The target, a bacterial (S)-ureidoglycine aminohydrolase cupin domain-containing protein: MKDVYIRKPNDKERRLLESCPIWEHEPAQWDAEYDERCETCLIIEGTAVVSGSDGQTYAFTRGDLVTFRPNMSCVWKVLEKIRKHYLFDMDTDEHSASS

The starting binder, a 123-residue nanobody: QWQLVESGGGLVQAGGSLRLSCTASGFTYRILERGWYRQTAGNEREWVAFISSRGSTIYADSVKGRFTISRDNAKNTVYLQMNSLKPEDTAVYYCAALTMDEGDPEGRVYEYWGQGTPVTVSS

Here is the predicted structure of the unmutated complex.
Amino acid sequence: MKDVYIRKPNDKERRLLESCPIWEHEPAQWDAEYDERCETCLIIEGTAVVSGSDGQTYAFTRGDLVTFRPNMSCVWKVLEKIRKHYLFDMDTDEHSASS
Amino acid sequence: QWQLVESGGGLVQAGGSLRLSCTASGFTYRILERGWYRQTAGNEREWVAFISSRGSTIYADSVKGRFTISRDNAKNTVYLQMNSLKPEDTAVYYCAALTMDEGDPEGRVYEYWGQGTPVTVSS
């Protein structure tokens, strides 16, 4: 299973996420632990990299819809100040239909 | 055909300074960041500092205020200025480049490493 799924949002997903809270962070690196909730994000500014326990490293940037696997251990690295909307356990056509 | 060529390591007394250099060539994919890592015997490589393609810098807590990463785009070279060196800074220092194949829909990136340059800080 992949730790991180990246794609472009459809219009419904974009509108939904644009109504959700924003998280932002200056460039930094830290170890992160995700809980049992599935986090979906719309990246509106910046660039970041996540290195997951699946042995892969993923990059995402403005315009990307990013879903993080529940219970993932990873290293987050913010390359340029990031701003993202976030929502837990979001229904997406591709993600929620598969699970 | 890619290369990361490091230089500048050596032996130095505690409190002294060294400047490491790393010149990149031959990369076909976009470089997202350049950085420095270090490795002591029996341990995993630990991150030290990076500089992003847009010039943002960050540092590990253990080196903040003592080390400075910088770059010269014309020479495709990054530097690590290491000041106020301590015996615990003794390690093999590796430069790294993180690249992205912009055609990869899954956003995967790949990390490339230099050969390493040993730094010894004597007390």

The site lies mostly on strands. The binder's CDR1 and CDR2 loops cover target P27 to Q29, K77, L79 and E80, while CDR3 pairs backbone to backbone with target T57 and A59. Numbering is sequential along each chain and follows no antibody scheme.

Every structure and outcome here is computed by comparing predicted interfaces, and none is measured. Each candidate makes swaps in the best binder so far, called the reference, and replaces it only by ranking higher.

We begin with G107R/R108I in CDR3. Binder G107 shares a backbone hydrogen bond with target A59, and binder R108 rests on target Y58. The change seems to help predicted binding, and this candidate becomes the reference. Both contacts survive, and the new arginine adds packing on target I6 and a salt bridge to target D64, despite the nearby positive charge of target K8. That bridge may explain the gain, though neither swap is tested alone.

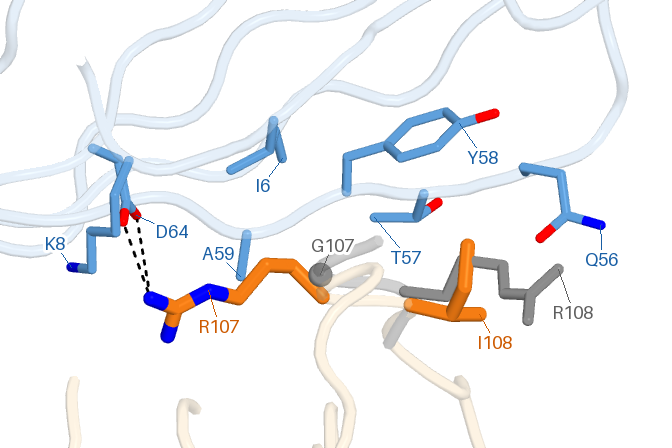
G107R/R108I, with old side chains gray, new ones orange, and target residues, including I6, K8, Y58 and D64, blue. Dashes in these pictures mark polar contacts in a single prediction; a bond that most other predictions lack is treated as absent in the text.

G55K/S56L alters CDR2, where the glycine has no steady partner and the serine hydrogen-bonds to target E80 and the backbone of target L79. I'd call it a heavy loser for predicted binding. The candidate cannot be placed reliably on the target. Leucine's side chain cannot hydrogen-bond, and the loop may need glycine's flexibility.

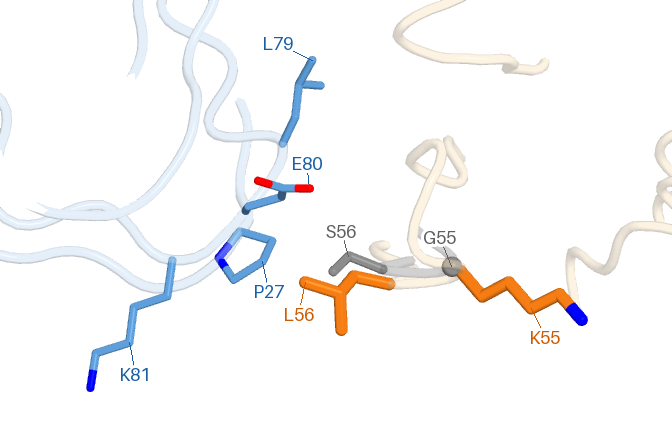
G55K/S56L beside target P27, L79 and E80.

R107K/I108F replaces the arginine bridging to target D64 and the isoleucine on target Y58. Probably, it leaves the binder holding less tightly, as modelled. Phenylalanine adds contact with target Q56, while lysine keeps target I6 and A59 but misses the salt bridge. Positive charge alone may be insufficient here.

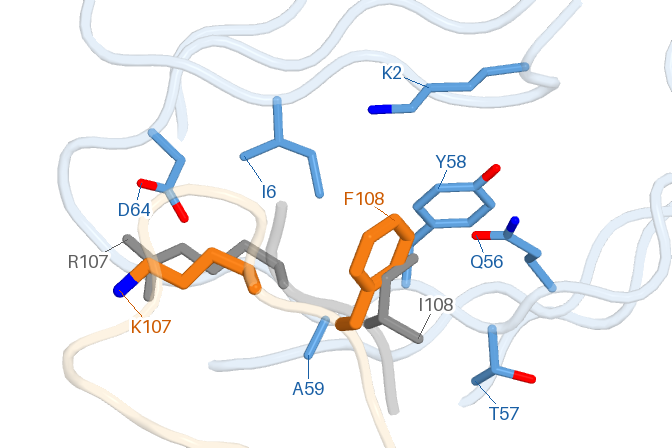
R107K/I108F beside target I6, Q56, Y58 and D64.

F50M/I58K changes a phenylalanine lying against target K77 and L79 and an isoleucine covering target P27, A28 and Q29. Applied to the reference, it strongly disfavors predicted binding. No dependable arrangement emerges, so we can only suspect the lost ring or the positive charge introduced near target K77.

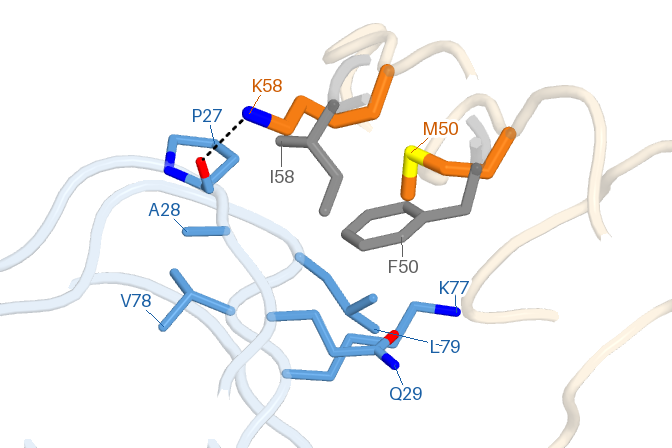
F50M/I58K beside target P27, Q29, K77 and L79.

In E33A/R34M, the CDR1 glutamate forms a salt bridge with target K77 and touches target L79, while the arginine has no steady target contact. The pair appears to improve predicted binding greatly and joins G107R/R108I in the reference. Alanine still touches target L79, and target K77 now packs against binder I58 and L98 in place of binder F50. That lysine's long hydrocarbon stem may suit nonpolar neighbors, though the methionine could also contribute indirectly.

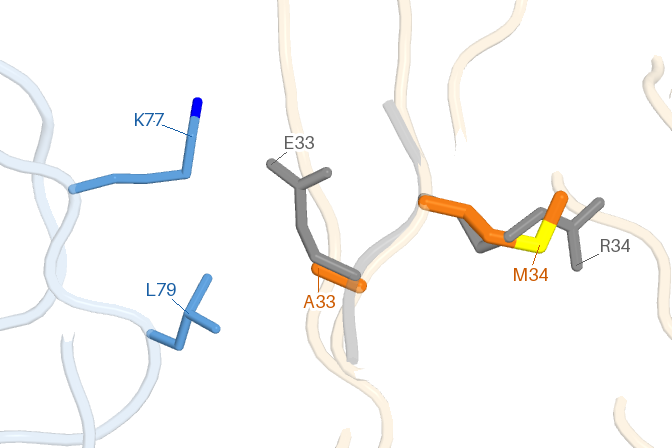
E33A/R34M beside target K77 and L79.

S52G/I108L removes a serine that touches target L79 and hydrogen-bonds to target E80, and reshapes the side chain on target Y58. The change seems to hurt predicted binding. Leucine keeps its partner and adds target Q56, but glycine makes no lasting contact, which points to the missing serine as the likelier cost.

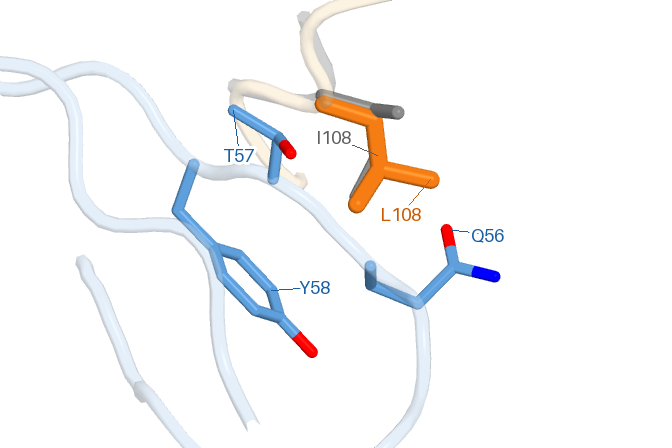
I108L beside target Q56, T57 and Y58.

S52R/R107M replaces the same serine, a partner of target E80, and the arginine paired with target D64. I'd call this a loser for modelled binding by a wide margin. The placement is too uncertain to read contacts from. Arginine may crowd binder position 52, and methionine cannot form a salt bridge.

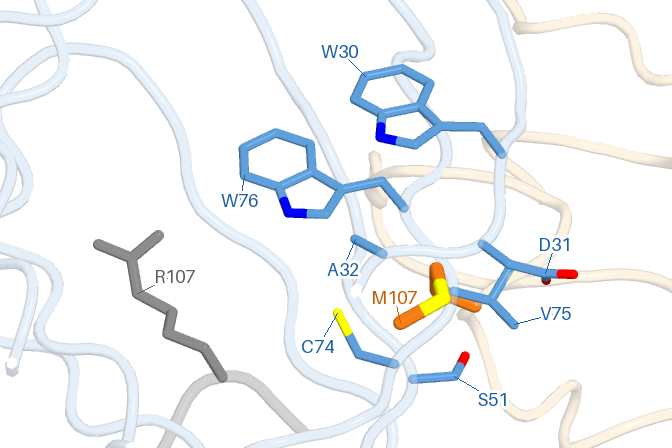
R107M, with the variant overlaid on the reference's pose and target W30, D31, V75 and W76 among the residues drawn.

I58T/R107Q changes the isoleucine on target P27, A28 and K77 and the arginine on target I6, A59 and D64. The prediction is that it probably loosens the binder's hold. Threonine no longer reaches target K77, and glutamine offers target D64 a neutral hydrogen bond in place of a charge pair. Either loss could matter.

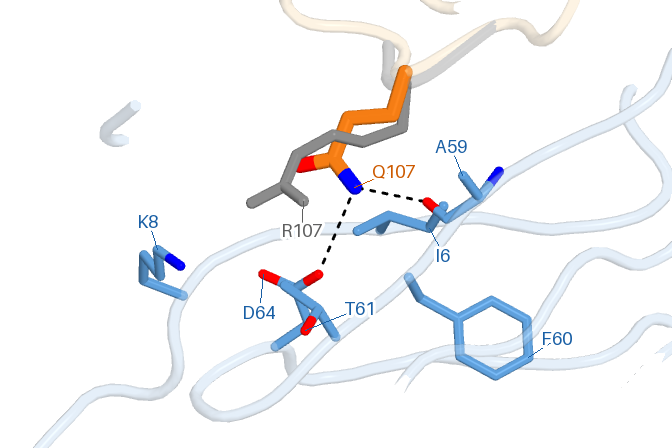
R107Q beside target I6, A59 and D64.

In R54Y/E106D, the arginine leans on target E80 and the glutamate pairs with target K2. Applied to the reference, the pair is roughly neutral for predicted binding and is not kept. Aspartate preserves the salt bridge, while tyrosine hydrogen-bonds to target T47 and packs against target L79 and E80. Losses elsewhere, including the bond from binder S52 to target E80, may offset the gains.

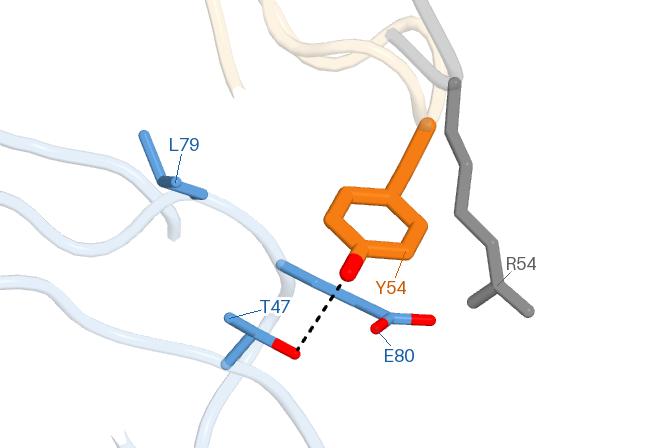
R54Y beside target T47, L79 and E80.

L32F/F50Q changes two light contacts: the leucine grazes target V49, A59 and L79, and the phenylalanine brushes target K77. It appears to impair predicted binding severely. The new ring packs against target V49 and L79, and glutamine hydrogen-bonds to target K77, but binder S52, S56 and L98 all lose packing. The new side chains may fit at their neighbors' expense.

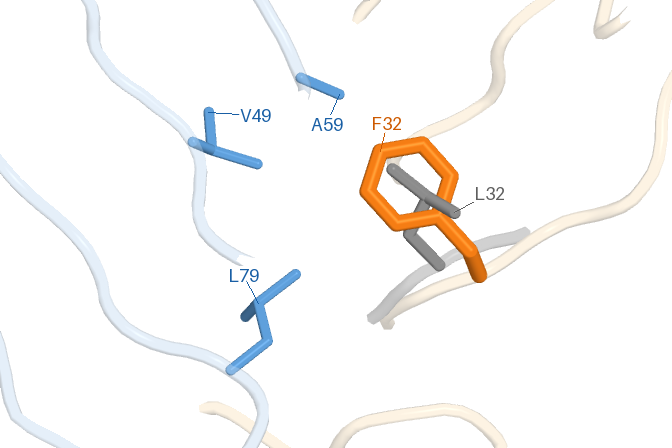
L32F beside target V49, A59 and L79.

S52T/I58V adds a methyl group to the serine at target L79 and E80 and trims one from the isoleucine at target P27, A28 and K77. The change seems to hurt modelled binding badly. Valine only skims target A28, and binder positions 52 and 56 both lose their hydrogen bonds to target E80, although binder R54 gains a salt bridge there. This patch apparently demands a precise fit.

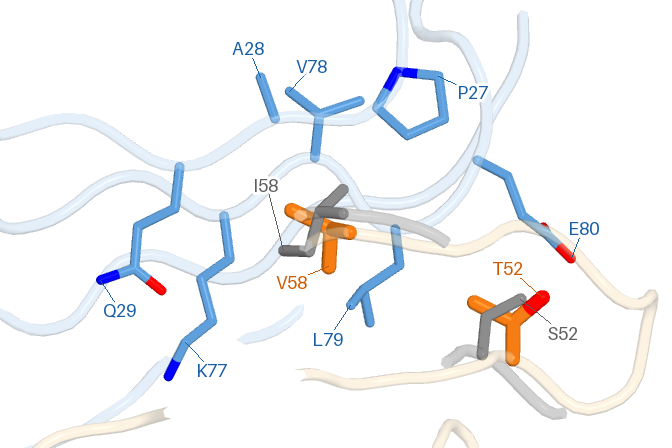
S52T/I58V beside target P27, A28, L79 and E80.

T57S/R107N replaces a threonine just within reach of target P27 and the arginine bridging to target D64. I'd call it a loser for predicted binding. Serine sits much as threonine does, while asparagine retains target I6 and A59 but falls short of target D64. The missing bridge is again a plausible cause.

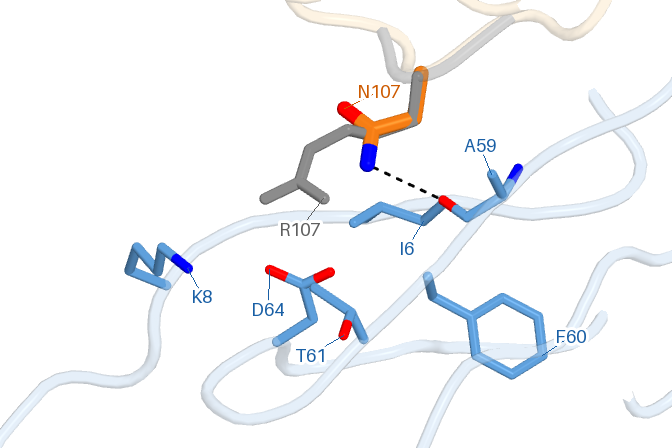
R107N beside target I6, A59 and D64.

In I58F/E102D, the isoleucine covers target P27, A28 and K77, and the glutamate has no steady target contact. Probably, the pair leaves the binder holding more tightly, as modelled, and it enters the reference. Phenylalanine keeps those partners and adds target Q29 and L79, while binder Y37 and F50 engage target K77. Since the aspartate also makes no steady contact, the broad ring is the likelier contributor.

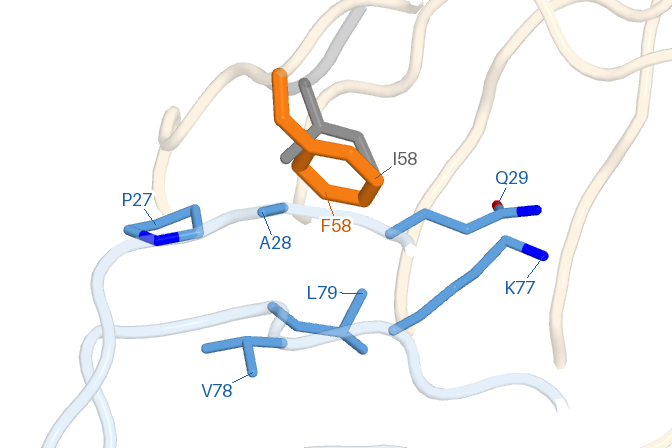
I58F beside target P27, A28, Q29, K77 and L79.

F58Y/E106Q adds a hydroxyl to that ring and neutralizes the glutamate paired with target K2. It appears to have almost no effect on predicted binding, so the reference stands. Tyrosine hydrogen-bonds to target Q29 but leaves target K77 and L79, and glutamine holds target K2 by a hydrogen bond. These trades may roughly cancel.

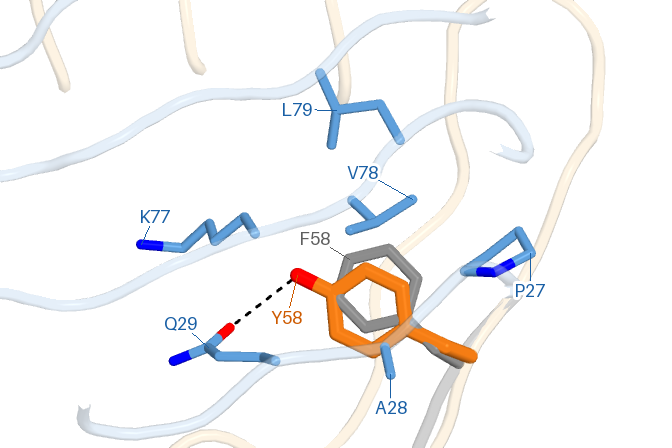
F58Y beside target P27, Q29, K77 and L79.

F58I/I108D replaces the ring spanning target P27 to Q29, K77 and L79, along with the isoleucine on target Q56 and Y58. Applied to the reference, it sharply disfavors computed binding. Binder position 58 loses target Q29 and L79, and aspartate hardly meets the target strand. Reduced nonpolar packing at both places is a likely reason.

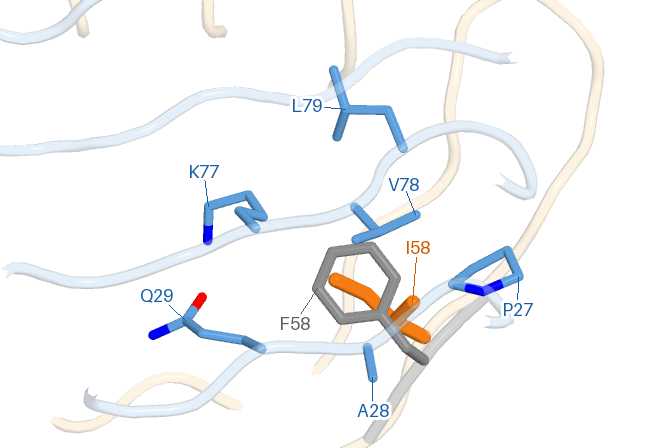
F58I, from F58I/I108D, beside target P27, Q29, K77 and L79.

F58I/I108P removes the same ring and puts proline where isoleucine meets target Q56 and Y58. The change seems to hurt predicted binding greatly. Coverage at binder position 58 shrinks as before, and proline finds no steady partner. Its rigid backbone may also suit this strand pairing poorly.

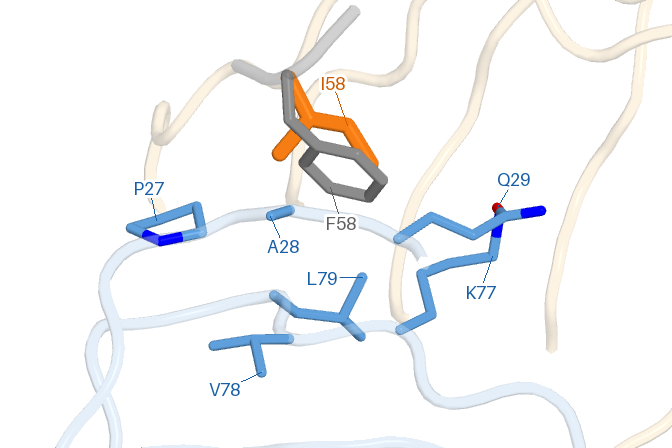
F58I, from F58I/I108P, beside target P27, A28 and K77.

S56A/T57I changes a serine that touches target P27 and hydrogen-bonds to target E80, plus the threonine grazing target P27. I'd call it a major loser for predicted binding. Alanine touches target E80 without the bond, isoleucine stays peripheral, and binder F50 and F58 both lose target K77. The serine's hydroxyl may help position the whole loop.

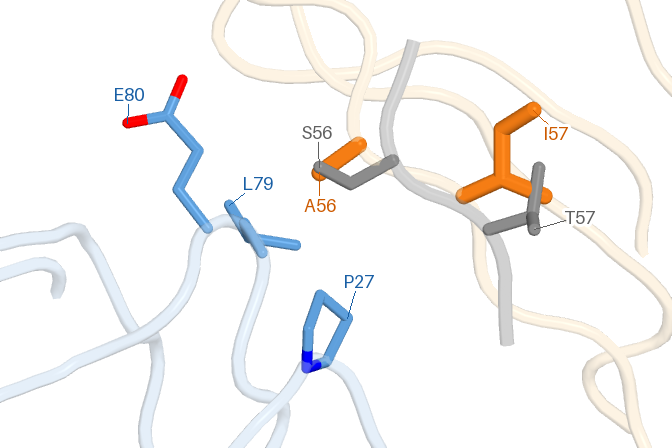
S56A/T57I beside target P27, L79 and E80.

The best design overall carries E33A/R34M/I58F/E102D/G107R/R108I. It ranks far above the start, and its interface is predicted with confidence.

Its sequence: QWQLVESGGGLVQAGGSLRLSCTASGFTYRILAMGWYRQTAGNEREWVAFISSRGSTFYADSVKGRFTISRDNAKNTVYLQMNSLKPEDTAVYYCAALTMDDGDPERIVYEYWGQGTPVTVSS

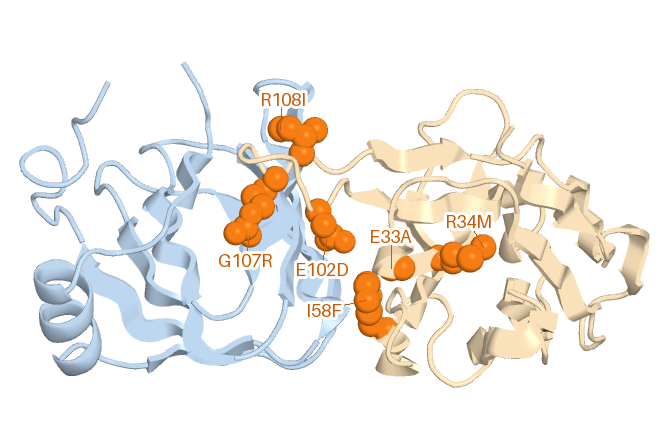
The final complex, with the target pale blue, the binder pale orange, and side chains that differ from the start as orange spheres.

For this target, the predictions favor a binder that holds two patches. At target P27 to Q29 and K77 to E80, they favor an aromatic ring at binder position 58, either phenylalanine or tyrosine, and small serines at binder positions 52 and 56 that hydrogen-bond to target E80. Nonpolar binder L32, A33, F50 and L98 surround target K77 and L79, with no salt bridge to that lysine required.

Along target Q56 to A59, they favor backbone pairing through binder positions 107 and 109, a nonpolar side chain such as isoleucine at 108, and arginine at 107 to reach target D64. Binder positions 54 and 106 look more tolerant.

The predictions argue against replacing either serine, putting small or charged residues at binder position 58, using aspartate or proline at 108, or giving up the arginine at 107. They also disfavor the candidates that replace binder F50. Because the swaps all come in pairs, each preference for a single position remains an inference.